The target is a ketosteroid isomerase-like protein from Micrococcales.

Target sequence: MNTINDTLTTWADAERRCDAATTDELLTEDFLGIGPVGFQLPKGAWLQRLTDAQLHYEELSLTDVSTREYSDSALAVARLNTRGSARGNPLPTTRSTFHLVRVNDEWRIAGIQHGFIAGAPGSPVPAP

Starting nanobody (both chains are numbered sequentially): EVQLVESGGGLVQAGGSLRLSCVASGIDSLSNALAWYRQPPGNERDWVATIVFSYTQYADSVKGRFTVSRDNAKNTLYLQMNSLEPEDTATYYCWDLLRRIWGQGTLVTVSS

Structure prediction before any mutation:
């Protein structure tokens, strides 16, 4: 049986490697991803961004991970540290929220939302 | 300096077609998140279509008639508009969601 942290760690490694097959297994079928400027991607589109050769990570890690568990659901918040690019545009470091549900005794990600951190690398919001 | 410039607008009869272009300059490639908006005369700016990576979304009023696409080699975003109706009359703007910059707009007038 995996833990919430096992799911998050596997997700981060799969994202860094642009591994759509592993990511597919970690996401619920009704998954929704939300980028830091508010665009929404359902599961199919979220996975396709990993395979279209326009997303490149040199580094990707989760720090400051905080989780709250509510029976068969969970909320995790982390700093997503990135170095890389999407279509030549630098990727931002974000504060990211992960919504997880327990499905057949495994934690799966039902939603991801990224938000800008003021002053962080790649953020359009200046430091206070 | 990054700039977005729209072109391809003009006068067209109802039922006709136009293709709008939005050219990005001052960068090596388009942002992954781009959109088309339109502003009818005397009205607010309305969302038309969005393309994020390869994923497209459309306003209900244009679904099946408009297609958003891009040519990465030319740094160009397109809006193919078919079966145009008089209510499609507006100034059309491209919008870079990541960089938060607007183009200058191109006018489309659809006559009955």
């Amino acid at each position: 049986m995996n833990t919430i942290n096992d799911t998050l760690t596997t997700w981060a490694d799969a994202e860094r490697r642009c591994d759509a097959a592993t990511t597919d297994e970690l996401l619920t079928e009704d998954f929704l991803g939300i980028g830091p400027v508010g665009f929404q991607l359902p599961k199919g589109a979220w996975l396709q961004r990993l395979t279209d050769a326009q997303l490149h990570y040199e580094e990707l890690s989760l720090t400051d991970v905080s989780t709250r568990e509510y029976s068969d659901s969970a909320l995790a918040v982390a700093r997503l540290n990135t170095r890389g690019s999407a279509r030549g545009n630098p990727l931002p470091t974000t504060r990211s929220t992960f919504h997880l549900v327990r499905v057949n005794d495994e934690w799966r990600i039902a939603g991801i939302q990224h938000g800008f951190i003021a002053g962080a690398p790649g953020s359009p919001v200046p430091a206070p | 300096e990054v700039q977005l410039v729209e072109s391809g607008g003009g006068l067209v009869q109802a039922g006709g077609s136009l293709r709008l272009s939005c050219v990005a300059s001052g960068i090596d490639s388009l942002s992954n998140a781009l959109a088309w908006y339109r502003q009818p005369p005397g009205n607010e700016r309305d969302w038309v279509a969005t393309i994020v990576f390869s994923y497209t979304q459309y306003a209900d009023s244009v679904k099946g008639r408009f297609t958003v696409s891009r040519d990465n080699a030319k740094n160009t975003l397109y809006l193919q508009m078919n079966s145009l109706e008089p209510e499609d009359t507006a100034t059309y703007y491209c919008w870079d969601l990541l960089r938060r910059i607007w183009g200058q707009g191109t006018l489309v007038t659809v006559s009955s």

Every structure and binding effect here comes from computation, not measurement.

## Mutant 1: Y55I

The nanobody's Y55, in CDR2, rests against target L41, P42 and A45. Is Y55I predicted to improve binding?

Result: No, it is a large regression, with no reliable pose. Isoleucine probably cannot cover this patch as a flat ring does. The starting design remains the template, the best design so far.

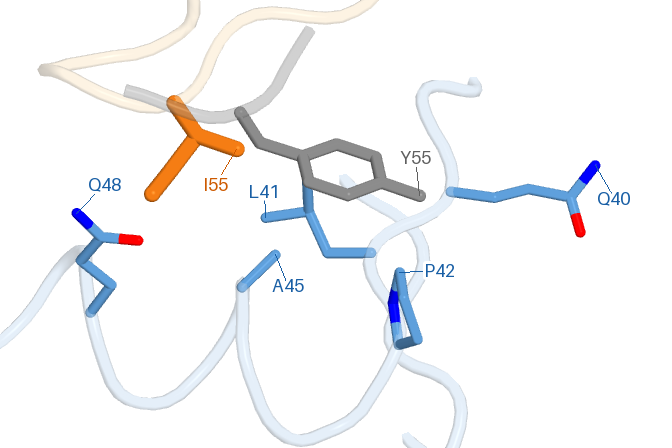
Y55I near target L41, P42 and A45, with the old side chain gray, the new one orange and target residues blue. Throughout, dashed lines are the polar contacts of just the one model drawn; the discussion ignores those that don't recur across predictions.

## Mutant 2: S29P/F53L/R99K

S29 (CDR1) hydrogen-bonds to the backbone of target R87, F53 (CDR2) leans on target R49, and R99 (CDR3) hydrogen-bonds to target N89. How does S29P/F53L/R99K affect the modelled complex?

Result: It is greatly destabilised and has no dependable pose. All three loops change, so the cause is unclear.

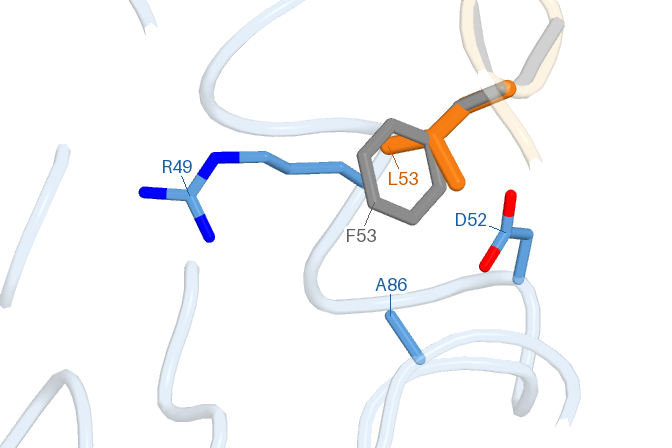
F53L overlaid on the template's pose, near target R49, D52 and A86.

## Mutant 3: F53L/S54W/R99K

Here the F53 and R99 substitutions come with one at S54, which grazes target Q48 and D52. Is this mutant predicted to bind less well than the template?

Result: Yes, far less well, and its placement is uncertain. The recurring F53L and R99K are suspects, though tryptophan's bulk could also matter.

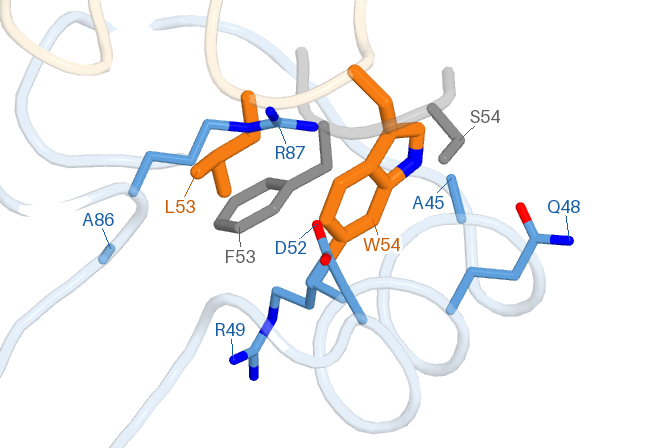
F53L and S54W near target Q48, R49, D52 and A86.

## Mutant 4: V52Y

V52, in CDR2, sits against the hydrophobic target residues F39 and L41. Does V52Y improve computed binding?

Result: No, it is much worse, and no convincing pose emerges. The space beside this target strand is probably too tight for tyrosine.

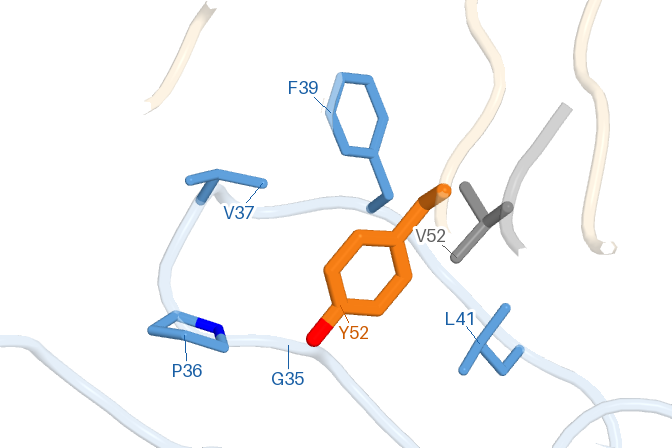
V52Y near target V37, F39 and L41.

## Mutant 5: S54H/Y55N

S54 skims target Q48 and D52, while Y55 covers target L41, P42 and A45. What does S54H/Y55N do to the predicted bound state?

Result: It is strongly destabilised, with no settled pose. Small, polar asparagine seems a poor cover for a nonpolar patch, but histidine may share the blame.

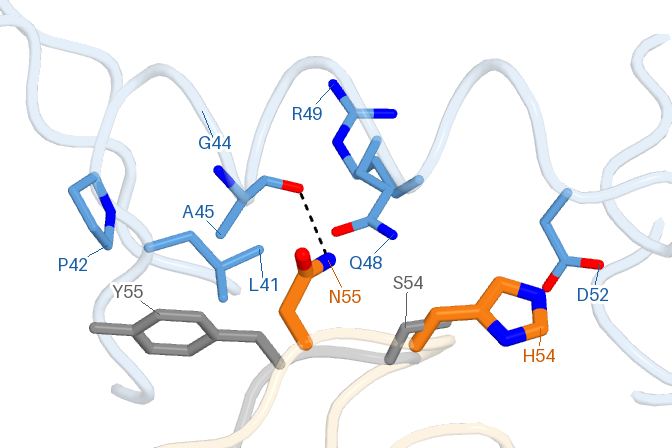
S54H and Y55N near target L41, P42, A45 and Q48.

## Mutant 6: R99A

Alanine removes the group that R99 uses to hydrogen-bond to target N89. Is R99A expected to bind less well?

Result: No, about as well, and the template stays. A99 makes no lasting contact, and the nanobody's N32 loses its hydrogen bond to the backbone of target A86. Apparently neither bond is essential.

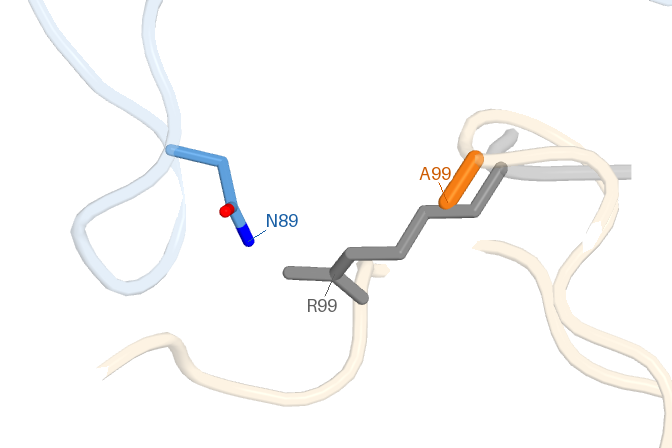
R99A near target N89.

## Mutant 7: S31T/L97I

S31 (CDR1) brushes target N89, and L97 (CDR3) lies against target V37. Does S31T/L97I bring a predicted improvement?

Result: No, a large regression, without a trustworthy pose. Both new residues branch close to the backbone, which might distort their loops, but the effects cannot be separated.

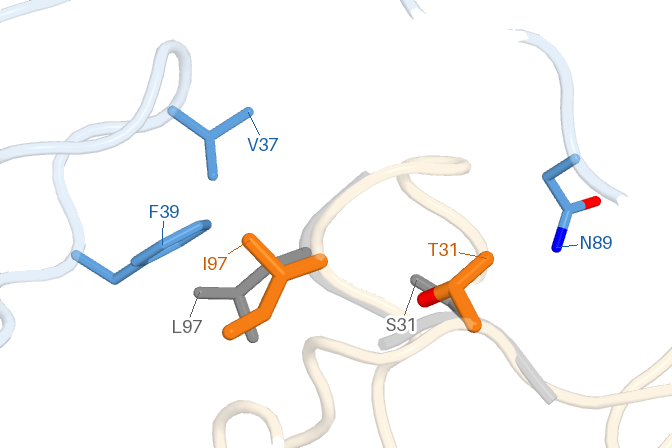
S31T and L97I near target V37, F39 and N89.

## Mutant 8: R100Y

R100, in CDR3, makes only glancing contact with target F116 and P124. How does R100Y affect the modelled bound state?

Result: It is essentially unaltered, so the substitution is not kept. Y100 reaches target V37, yet the new contact brings no clear gain.

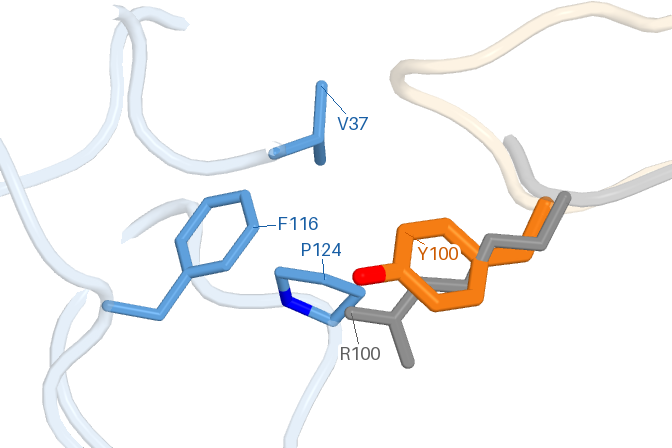
R100Y near target V37, F116 and P124.

## Mutant 9: R99H

Histidine offers a compact ring in place of the long arginine that hydrogen-bonds to target N89. Is R99H predicted to bind less well?

Result: No, it binds better and becomes the template. H99 keeps the bond to N89, while the nanobody's N32 loses its bond to target A86. The contacts alone don't explain the gain; perhaps a less flexible side chain makes the bond at lower cost.

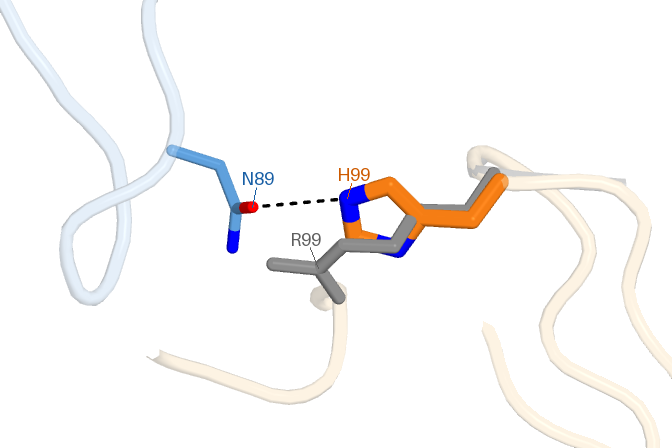
R99H near target N89.

## Mutant 10: N32Y/L97K/L98M

N32 (CDR1) now rests on target R87. In CDR3, L97 touches target V37, and L98 touches target V37, N89 and F116. Does N32Y/L97K/L98M improve predicted binding?

Result: Yes, and all three substitutions join the template. Y32 settles against target F39, A86 and L91, K97 and M98 both meet V37, and the nanobody's F53 gains contact with A86. An aromatic ring on that hydrophobic surface is a plausible reason, though no substitution is tested alone.

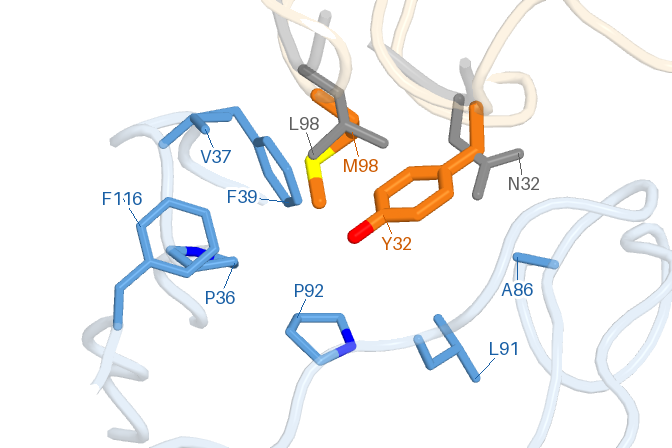
N32Y and L98M near target V37, F39, A86 and L91.

## Mutant 11: V52Y/M98Y

V52 contacts target F39 and L41, and M98 contacts target V37. What is the computed effect of V52Y/M98Y on the complex?

Result: It is severely destabilised, with no reliable pose. V52Y did this by itself earlier, so little can be learned about M98Y.

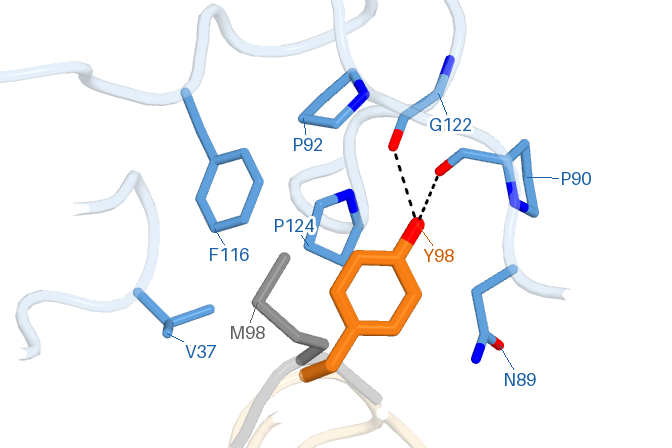
M98Y near target V37, N89 and F116.

## Mutant 12: D28Y/A33V/Y55I

In CDR1, D28 has no stable contact and A33 touches target F39; Y55 still covers target L41, P42 and A45. Is D28Y/A33V/Y55I expected to bind less well?

Result: Yes, far less well, and the pose is undetermined. Y55I could account for this, given its earlier showing alone.

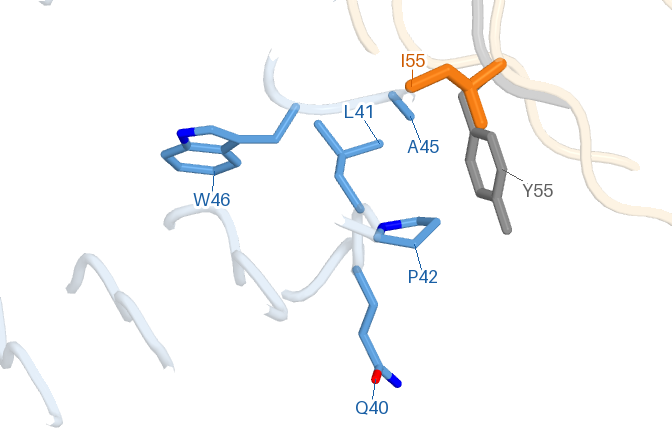
Y55I overlaid on the template's pose, near target L41, P42 and A45.

## Mutant 13: D28V/V52R/S54A

D28 holds no steady contact, V52 meets target F39 and L41, and S54 grazes target Q48 and D52. Is D28V/V52R/S54A a predicted improvement?

Result: No, it is a large regression, lacking a credible pose. The likeliest cause is arginine, which brings bulk and charge to a snug hydrophobic site.

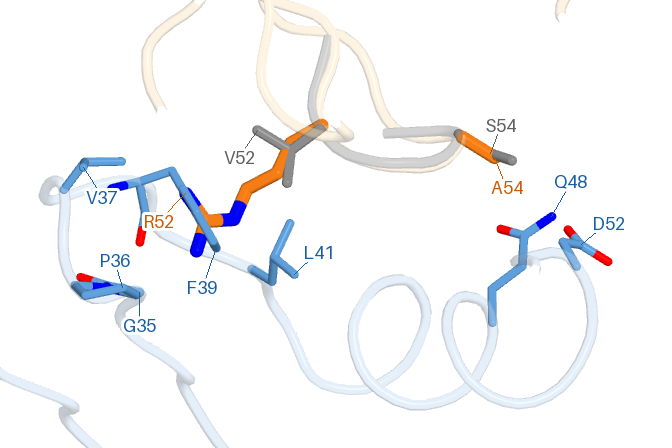
V52R and S54A overlaid on the template's pose, near target F39, L41, Q48 and D52.

## Mutant 14: L30Y/S31G/S54A

The backbone of L30 (CDR1) hydrogen-bonds to target N89, which S31 brushes; S54 lies at the edge of target Q48 and D52. How does the modelled complex respond to L30Y/S31G/S54A?

Result: It is destabilised. Y30 keeps the backbone bond and adds contact with target R87, while G31 and A54 remain marginal. The contacts don't explain the loss, though glycine may loosen CDR1.

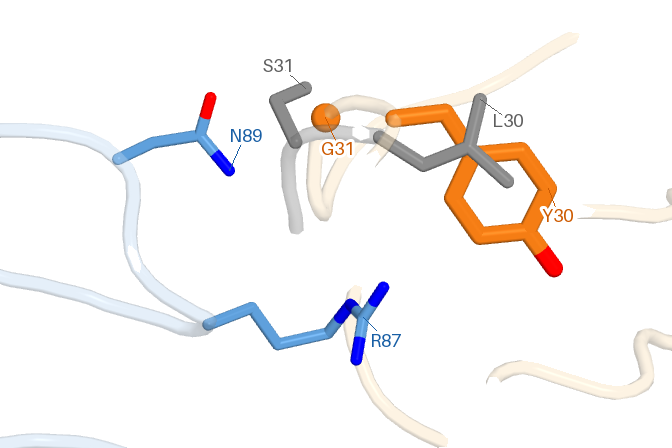
L30Y and S31G near target R87 and N89.

## Mutant 15: F53I

F53 now nestles among target R49, L55 and A86. Does F53I weaken predicted binding?

Result: Yes, greatly, leaving no dependable pose. Both F53L mutants fared similarly, suggesting that this site needs an aromatic ring's breadth as well as its hydrophobicity.

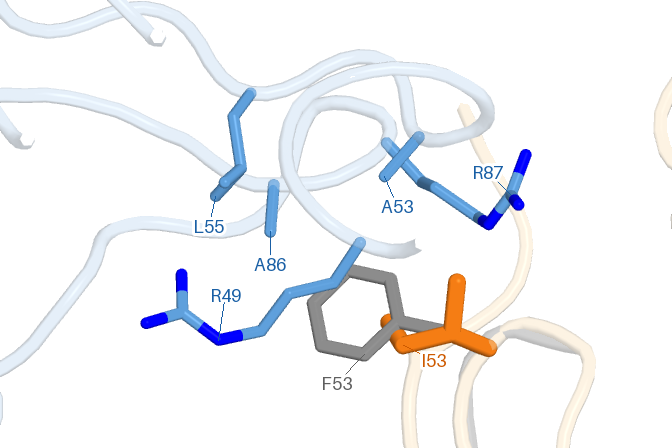
F53I overlaid on the template's pose, near target R49, L55 and A86.

## Mutant 16: S29M/S31G

In the template, S29 and S31 each touch target N89 only lightly. Does S29M/S31G improve computed binding?

Result: No, it is a regression. M29 reaches target R87, and G31 still skims N89. As in mutant 14, an added R87 contact accompanies a loss, and the shared glycine is a possible cause.

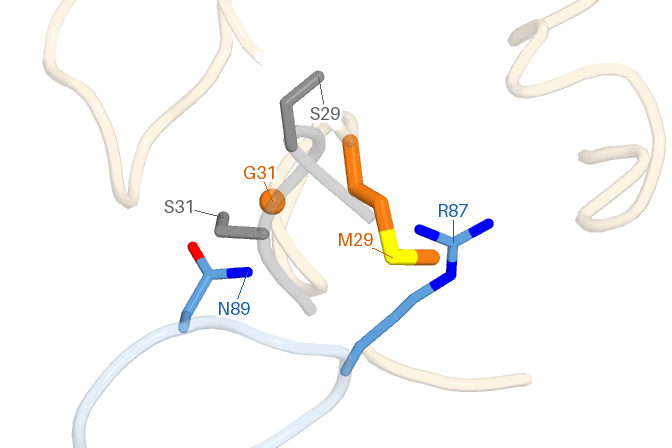
S29M and S31G near target R87 and N89.

## Mutant 17: L30V/S54Y/H99F

The L30 backbone and H99 both hydrogen-bond to target N89, while S54 grazes target Q48 and D52. What does L30V/S54Y/H99F do to the predicted bound state?

Result: It is greatly destabilised, with no convincing pose. Phenylalanine cannot keep H99's bond, but alanine was tolerated there earlier, so crowding at 54 or 99, or the change at 30, seems likelier.

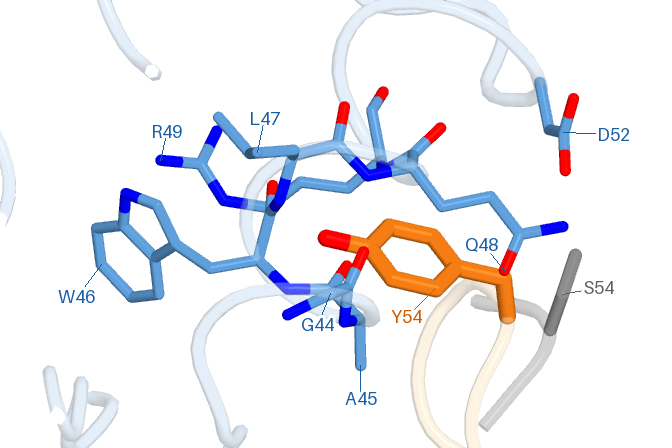
S54Y overlaid on the template's pose, near target A45, Q48, R49 and D52.

## Mutant 18: S31D/Y55H

S31 brushes target N89, and Y55 lies on target L41, P42 and A45. Is S31D/Y55H predicted to bind less well?

Result: Yes, although a pose survives. H55 keeps tyrosine's contacts, D31 presses on N89, M98 gains target P36, and H99 loses its bond to N89. A ring at 55 seems to preserve the pose, but either the smaller ring or the aspartate could cause the drop.

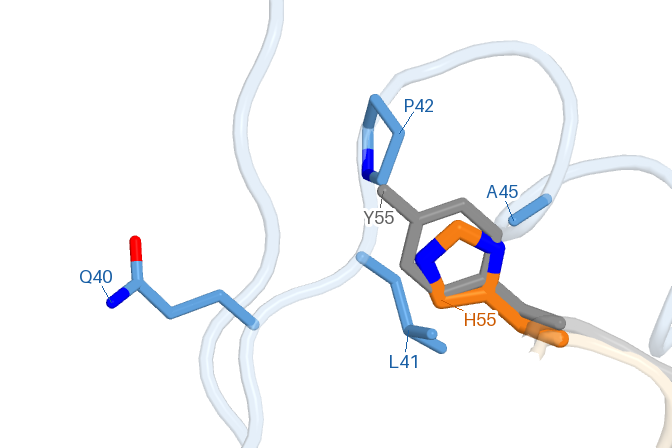
Y55H near target L41, P42 and A45.

## Mutant 19: V52I/R100M

V52 sits against target F39 and L41, and R100 now rests on target P124. Does V52I/R100M improve predicted binding?

Result: Yes, and it becomes the template. I52 and M100 keep the same partners. Isoleucine's extra carbon may fill a space too small for tyrosine or arginine, and methionine may suit the nonpolar proline, but the credit cannot be divided.

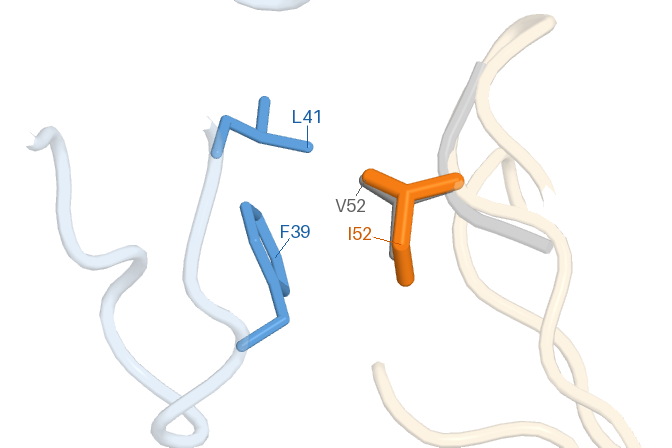
V52I near target F39 and L41.

## What this target wants

The best design overall carries N32Y/V52I/L97K/L98M/R99H/R100M. It is predicted to bind far better than the starting nanobody, with moderate confidence in the modelled interface.

Final sequence: EVQLVESGGGLVQAGGSLRLSCVASGIDSLSYALAWYRQPPGNERDWVATIIFSYTQYADSVKGRFTVSRDNAKNTLYLQMNSLEPEDTATYYCWDKMHMIWGQGTLVTVSS

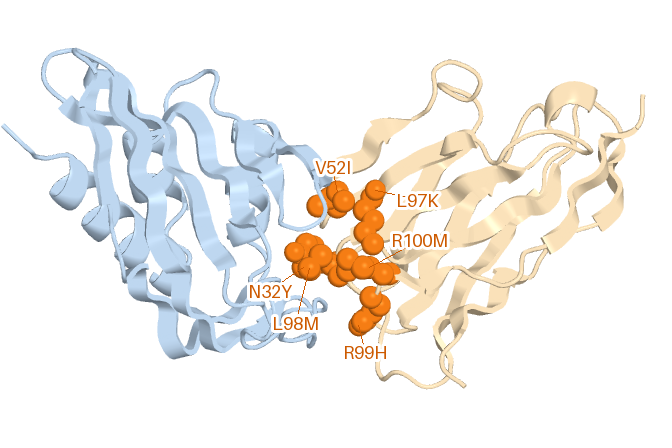
The final complex, with the target pale blue, the nanobody pale orange and the substituted side chains as orange spheres.

The predictions favor a hydrophobic core built around CDR2: valine or isoleucine at 52 against target F39 and L41, phenylalanine at 53 among target R49, Q54, L55 and A86, and tyrosine at 55 over target L41, P42 and A45. Y32 and A33 extend this cover over F39.

Around that core, they favor histidine at 99, which joins S29 and the L30 backbone in hydrogen-bonding to target N89. Methionines at 98 and 100 lie against target P36/V37 and P124 respectively, though neither is tested alone. Framework N72 hydrogen-bonds to target R87, while framework R70 puts a like charge beside it; neither is varied.

The predictions argue against bulky residues at 52 and against losing the rings at 53 and 55. With less certainty, since these appear only in combinations, they also disfavor large side chains at 54 and replacing S31.